Biochemist: An isoleucine in a proline-rich loop stands out at this site on FlgF, a flagellar basal-body rod protein from Gammaproteobacteria.

The target sequence is: MNDSTGVAEKTERPLDVAIQGAGYIAVQDKNGNEVYTRNGNIQQDDQGQLTIDGNLVLGDNGPIILPPNAIASFGSDGTLSVTPDDGDVTATMDIDRLKLVDIPVANLAKNPEGMLITADGVPAQRDENIKVSGGFLEGSNVSAVSEMMSSIAMNRQFEAQIKMMKTAEDISDAGNRLLRGS

The starting minibinder, our first template, is: PTYEELVEALEKLKEEVEKKYPEARINLKHYYTKKRKQNIVFIVLYVRKGPANTEAFPIWMFFDKSTTDEDREEAYRETRETIEELVKEVLSQ

Co-folded model of the target and the binder:
Amino acid sequence: MNDSTGVAEKTERPLDVAIQGAGYIAVQDKNGNEVYTRNGNIQQDDQGQLTIDGNLVLGDNGPIILPPNAIASFGSDGTLSVTPDDGDVTATMDIDRLKLVDIPVANLAKNPEGMLITADGVPAQRDENIKVSGGFLEGSNVSAVSEMMSSIAMNRQFEAQIKMMKTAEDISDAGNRLLRGS
Amino acid sequence: PTYEELVEALEKLKEEVEKKYPEARINLKHYYTKKRKQNIVFIVLYVRKGPANTEAFPIWMFFDKSTTDEDREEAYRETRETIEELVKEVLSQ
């Protein structure tokens, strides 16, 4: 289908974004490869990772992770800001930024899973001129399902974060460990 | 250590880790919430496994008026140990 970019539609979900004009959002698939999408329906998993269709949303240094107990929003350049969920807007701070790229049609391909990739196999470079609208979705991406996973409702206790990270990929179940179990 | 001394030590730890491990990057943010009266330190450790394959591990800490110097010293030790173990774990895969 030619031009799937319809009109940006306000959804009021803070993690929804609509790309203005041309461009793509970079994500990391389950195999660790960088792939691209125009779908801006961003979800937060129970580990604070941002995902689109199960792929990790990429920022400045890799997958974007949100702190707990915070409300996120995107600025027009893809900057991700958080405000404590207790309403103290004076504590708002920038924590990361979407990797937004422009890929020429001549260098655009699909992988076997149907995701967009660069034909030359080189990860696309960030394009500083791409703008987004936070709280909007491109019309072709809007679905009847508006019930996103509420990232704020997911229970992540901040004091347990240091300890639980050592169990994320457990390779020390017999040797030296900080936590027992899992 | 005071909160400010802890933040300074964590900044130095970031520099040390990034120098020691070319594959590692640390995003270190800290801020204060007036309503909760807490200082928050938020760290994400990134470890590159390949040209487009990077793992990310969050670490965060909350401090308030009840937090002792000993609590902050322990937080630093656990953070340093966790970062070293995670980098080595990822790079050994």
């Amino acid at each position: 289908m030619n031009d799937s970019t319809g009109v940006a539609e306000k959804t009021e979900r803070p993690l929804d974004v609509a790309i203005q004009g041309a461009g793509y959002i970079a994500v990391q698939d389950k195999n660790g490869n960088e792939v691209y999408t125009r779908n801006g329906n961003i979800q937060q998993d129970d580990q604070g990772q941002l995902t689109i269709d199960g792929n990790l949303v990429l920022g400045d240094n890799g997958p974007i992770i949100l702190p707990p107990n915070a409300i996120a929003s995107f600025g027009s350049d893809g900057t991700l800001s958080v405000t404590p969920d207790d309403g103290d807007v004076t504590a708002t701070m920038d924590i990361d930024r979407l990797k937004l790229v422009d890929i020429p049609v001549a260098n655009l391909a699909k992988n076997p899973e149907g995701m967009l990739i660069t034909a030359d196999g080189v990860p696309a470079q960030r394009d500083e001129n791409i703008k987004v609208s936070g709280g909007f979705l491109e019309g072709s991406n809007v679905s009847a399902v508006s019930e996103m996973m509420s990232s704020i409702a997911m229970n992540r206790q901040f004091e347990a974060q240091i300890k639980m990270m050592k169990t994320a990929e457990d390779i020390s179940d017999a040797g030296n460990r900080l936590l027992r179990g899992s | 250590p005071t909160y400010e001394e802890l933040v300074e030590a964590l900044e130095k730890l970031k520099e040390e880790v990034e120098k020691k491990y070319p594959e590692a990057r640390i995003n270190l943010k800290h801020y204060y919430t007036k309503k909760r009266k807490q200082n928050i330190v938020f760290i994400v450790l990134y470890v590159r496994k390949g040209p487009a394959n990077t793992e990310a591990f969050p670490i965060w800490m909350f401090f308030d008026k009840s937090t002792t110097d000993e609590d902050r010293e322990e937080a630093y030790r656990e953070t340093r140990e966790t970062i070293e173990e995670l980098v080595k774990e990822v790079l050994s895969q």

How do they meet?

Structural biologist: No binder here has been made or assayed, so all structures and binding effects are predictions. Three binder strands lie across that loop, with V44, A56 and P58 against the isoleucine, target I65. Each step is compared with the template, the best design so far.

Biochemist: What does K34Q/N53S/I59F/E89W do?

Structural biologist: It is expected to hurt. Binder residue 34 loses its backbone hydrogen bond to target D88, and S53 only grazes target G32, where the asparagine rested. Binder positions 59 and 89 have no lasting contact before or after. No single mutation can be blamed, and the template stays.

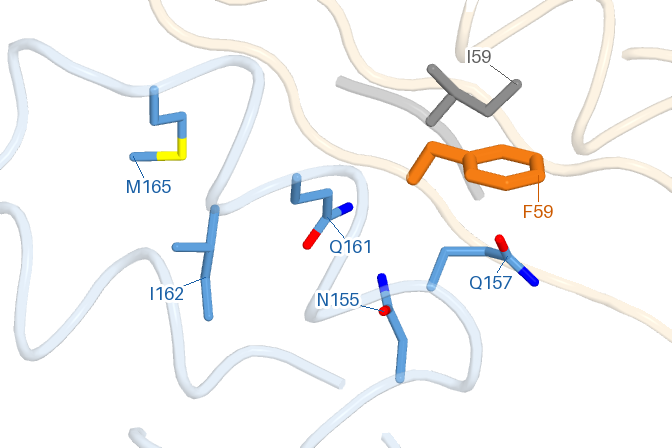
I59F near target Q161, I162 and M165, with the old side chain gray, the new one orange and target residues blue. The close-ups each come from a single predicted structure, whose polar contacts are dashed; the text counts only contacts that most of the models share.

Biochemist: And E81M?

Structural biologist: No real change is predicted, so it is not kept. Neither side chain engages the target from this spot on the binder's second helix.

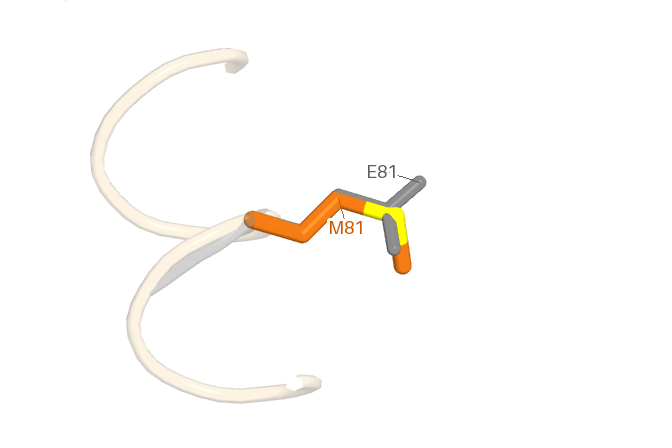
E81M, with the old binder laid onto the new pose and no target residue close enough to draw.

Biochemist: What about Y46R?

Structural biologist: Predicted binding stays level. This second-strand arginine keeps the tyrosine's hydrogen bond to the backbone of target P63, and trades packing there for a salt bridge to target D96. Binder K29 gains a bond to the target backbone as binder N27 loses one. The exchanges may cancel, and Y46 remains.

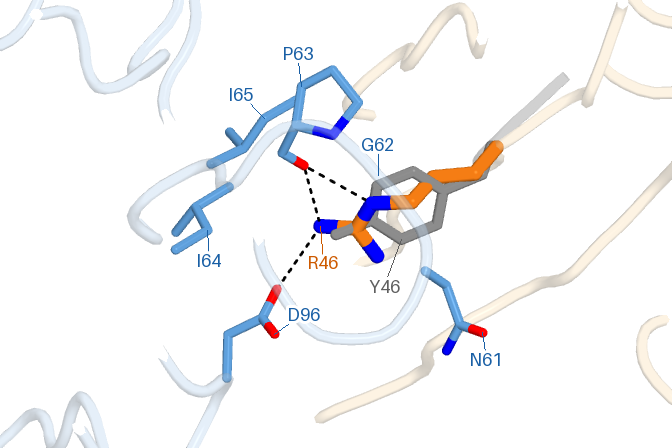
Y46R beside target N61, G62, P63 and D96.

Biochemist: How does N53Y/A56V/E78M/E81W fare?

Structural biologist: This step is expected to hurt and is dropped. Binder Y53 and V56 keep their predecessors' partners, and the helix mutations make no stable contact. Binder P58, however, leaves target I65. The bulkier valine nearby might displace it, but nothing isolates that effect.

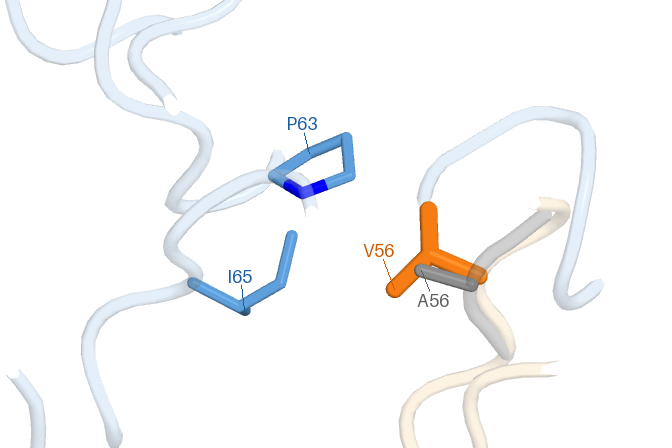
A56V with target P63 and I65, the old binder laid onto the new pose.

Biochemist: What happens with W60R?

Structural biologist: It is expected to help, and joins the template. The third-strand tryptophan lay against target P67, P68 and Q161. Arginine keeps P68 and hydrogen-bonds to the backbone of target Q47, plausibly because it combines a nonpolar stem with a polar tip. As the binder resettles, it gives up some packing, but its K29 and Y31 bond to the backbones of target D94 and P68. Those bonds also appear in the previous step, so they cannot guarantee a gain.

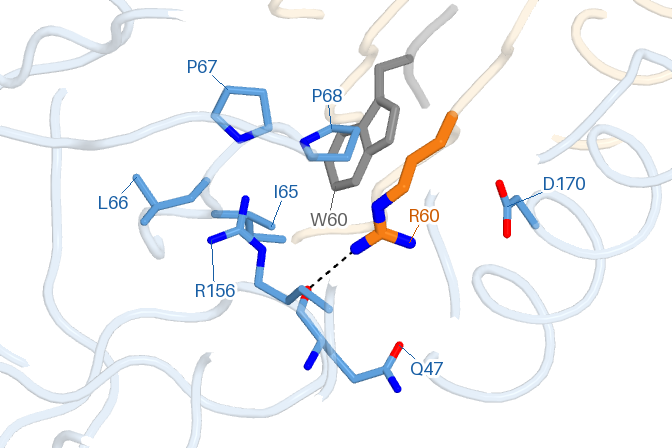
W60R with target Q47, P67 and P68.

Biochemist: Then R36H/A52G/F62Y/S66E?

Structural biologist: Together they are expected to help, so all four carry forward. Binder H36 stays against target N69 but lacks the arginine's salt bridge to target D85. Binder G52 only brushes target P123, which now meets binder P51. Binder Y62 rests on target P68 as phenylalanine did, and position 66 stays unengaged. These contacts do not clearly explain the gain.

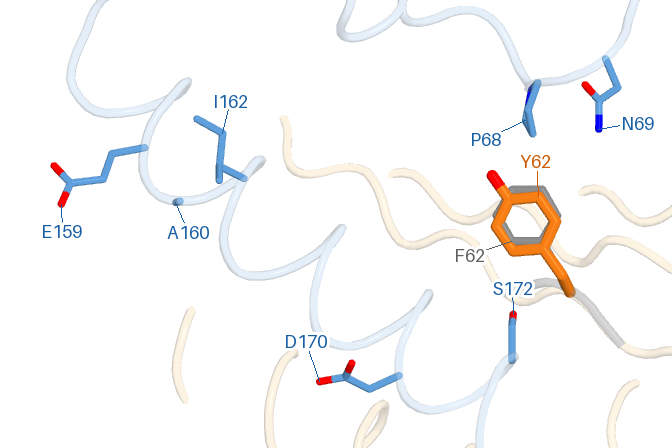
F62Y near target P68 and N69.

Biochemist: What comes of K19A/Y46H/Y62F/E78M?

Structural biologist: The prediction is a draw, leaving the template as it is. Binder H46 preserves the bond to target P63's backbone, and binder F62 still covers target P68, suggesting that the hydroxyl matters little. Both helix mutations lie outside the interface.

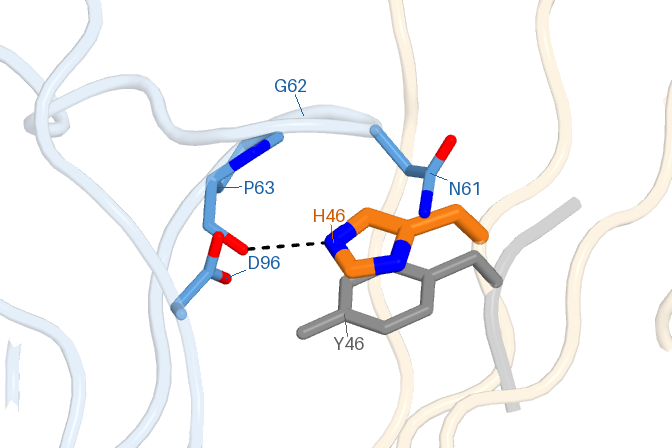
Y46H beside target N61, G62 and P63.

Biochemist: And N27G?

Structural biologist: Little difference is expected, and it is not adopted. Glycine removes this first-strand residue's hydrogen bond to the backbone of target I95, and binder Y46 lets go of target P63. Binder T54 picks up that proline, perhaps compensating. Neither lost bond appears indispensable.

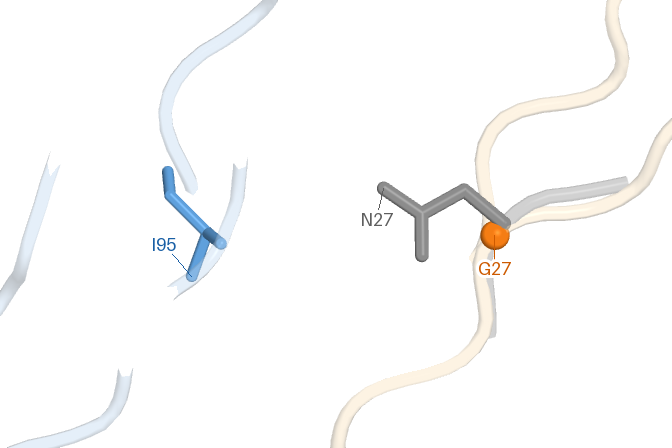
N27G next to target I95.

Biochemist: How about K29Y/Y46H/E55P/Y62F?

Structural biologist: That combination is expected to hurt, so the template holds. Binder K29 lay along target M93 and I95 and bonded to target D94's backbone, whereas tyrosine engages only I95. Binder P55 has no target partner, but proline lacks a backbone NH and could disturb the third strand. Since Y46H and Y62F occur in an earlier neutral step, the other two are likelier causes.

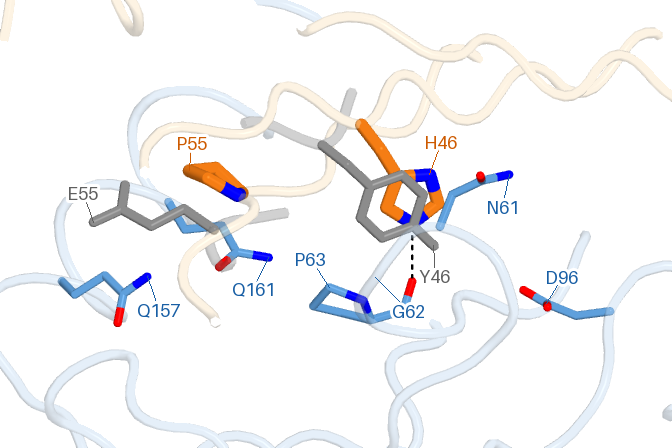
Y46H and E55P with target N61, G62, P63, Q157 and Q161.

Biochemist: What does T33K bring?

Structural biologist: Lysine here is expected to hurt, and threonine stays. The first-strand threonine hardly reached target N69 and D86, while lysine contacts both and forms a salt bridge with target D85. But binder H36 loses target N69, and binder I40 loses target P68. Displacing its neighbours may cost more than an exposed charge pair returns.

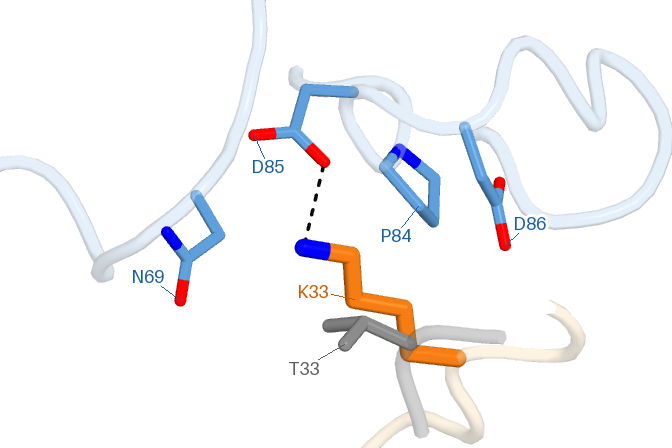
T33K among target N69, P84, D85 and D86.

Biochemist: And K29I/T54N/F63V/E74Q?

Structural biologist: Modelled binding is about the same, so none is retained. Binder I29 gives up target M93 and the D94 bond but touches target P67 and I95. Binder N54 keeps its bond to target Q28, which uses the binder's main chain and so need not depend on threonine. The other two mutations have no steady partners.

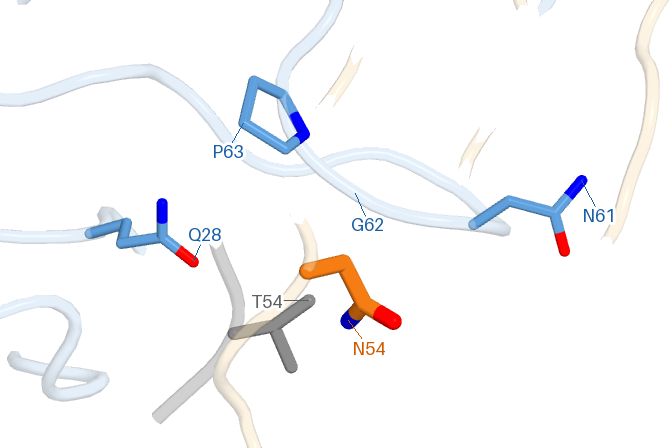
T54N with target Q28, N61 and G62.

Biochemist: What of H36D/Y46W/P51Y/E78V?

Structural biologist: It is expected neither to help nor to hurt, and the template is unchanged. Binder D36 nearly loses target N69, and binder Y51 leaves target P123. Binder W46 maintains the bond to target P63, while V78 stays clear of the target. New contacts from binder T54, A56 and R60 may offset the losses.

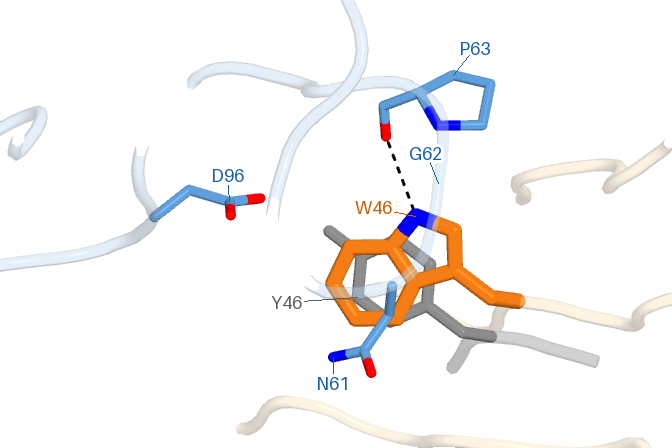
Y46W beside target N61, G62 and P63.

Biochemist: Where does R25Q/F57Y/P58N/I59M lead?

Structural biologist: It is expected to hurt badly and is discarded. Contacts actually grow: binder Q25 adds a hydrogen bond to target N61, and binder M59 reaches target F158 and A160, though binder Y57 finds no partner. Asparagine replaces proline against target I65, putting a polar amide on a hydrophobic side chain and possibly reshaping the strand. That is a plausible cause, but not an isolated one.

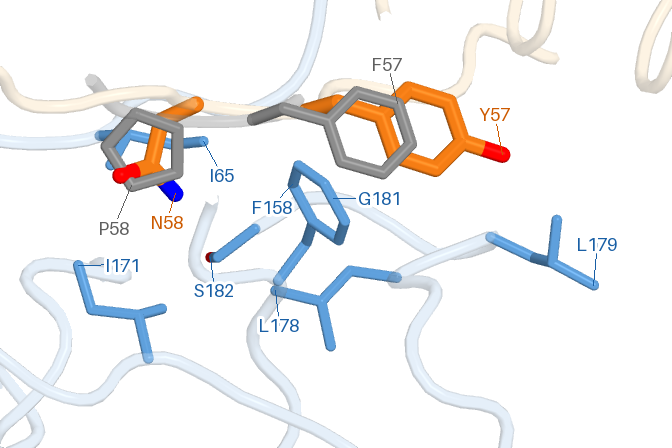
P58N and F57Y with target I65, F158 and I171.

Biochemist: And N53M/I59K/F63Q/E78Q?

Structural biologist: These are also expected to hurt greatly, and none is kept. The contacts offer no explanation, since binder M53 still meets target G32 and the rest have no lasting partners. Replacing hydrophobic I59 and F63 with charged or polar residues might weaken the binder's own fold.

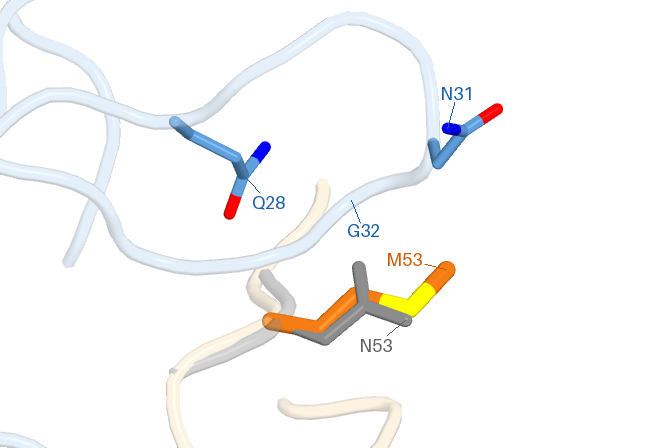
N53M near target Q28, N31 and G32.

Biochemist: What does H36R do?

Structural biologist: The reversal is predicted to be neutral, so histidine remains. Arginine restores the salt bridge to target D85 and adds a hydrogen bond to target N69, while binder K34 stops packing against target D86. This suggests that R36H did not drive the earlier gain.

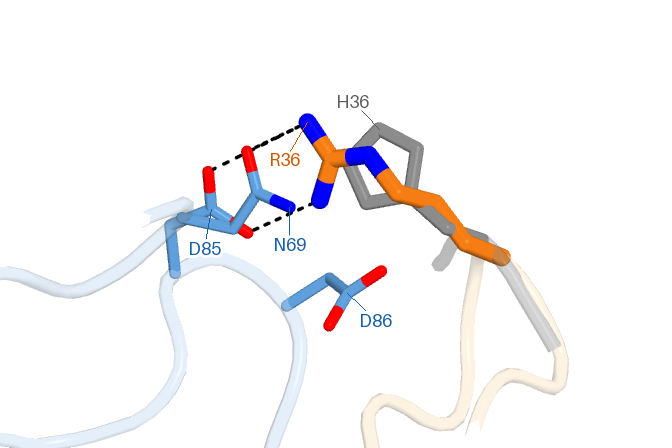
H36R with target N69, D85 and D86.

Biochemist: And D71N?

Structural biologist: Essentially no effect is expected, and the template stands. On the binder's second helix, aspartate had no steady contact, and asparagine merely skims target I171.

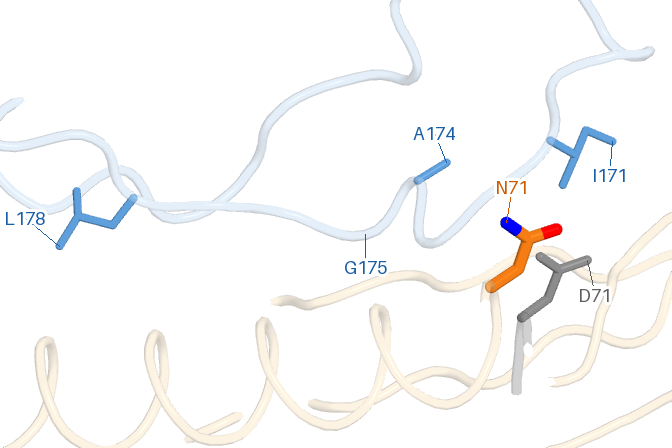
D71N near target I171, A174, G175 and L178.

Biochemist: Which design comes out best?

Structural biologist: The one carrying R36H/A52G/W60R/F62Y/S66E, which is predicted to bind far better than the start and has a confidently modelled interface.

Its sequence is: PTYEELVEALEKLKEEVEKKYPEARINLKHYYTKKHKQNIVFIVLYVRKGPGNTEAFPIRMYFDKETTDEDREEAYRETRETIEELVKEVLSQ

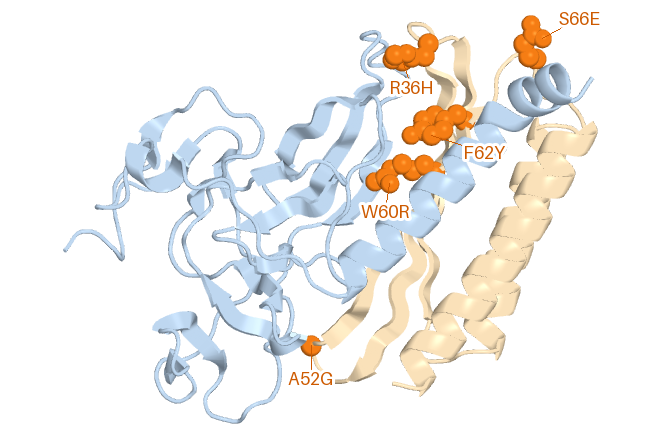
The whole final complex, with the target pale blue, the binder pale orange and side chains that differ from the start as orange spheres.

Biochemist: So what does this target want from a binder?

Structural biologist: The predictions favor a nonpolar sheet face over the target's P63 to P68 stretch. Binder F42, V44 and P58 cover target I65, small A56 meets target P63, and binder Y31, I40 and an aromatic residue at 62 cover target P67 and P68.

Around that patch, they favor hydrogen bonds to the target's backbone. Arginine at binder position 60 is the only mutation expected to help on its own. Binder position 46 seems to accept several hydrogen-bond donors, and 36 takes histidine or arginine.

Added salt bridges to target D85 or D96 bring no predicted gain, and lysine at binder position 33 is best avoided. More tentatively, because these positions change only alongside others, the predictions favor keeping binder N53, A56, P58 and I59, leaving 63 hydrophobic, and avoiding tyrosine at 29 or proline at 55.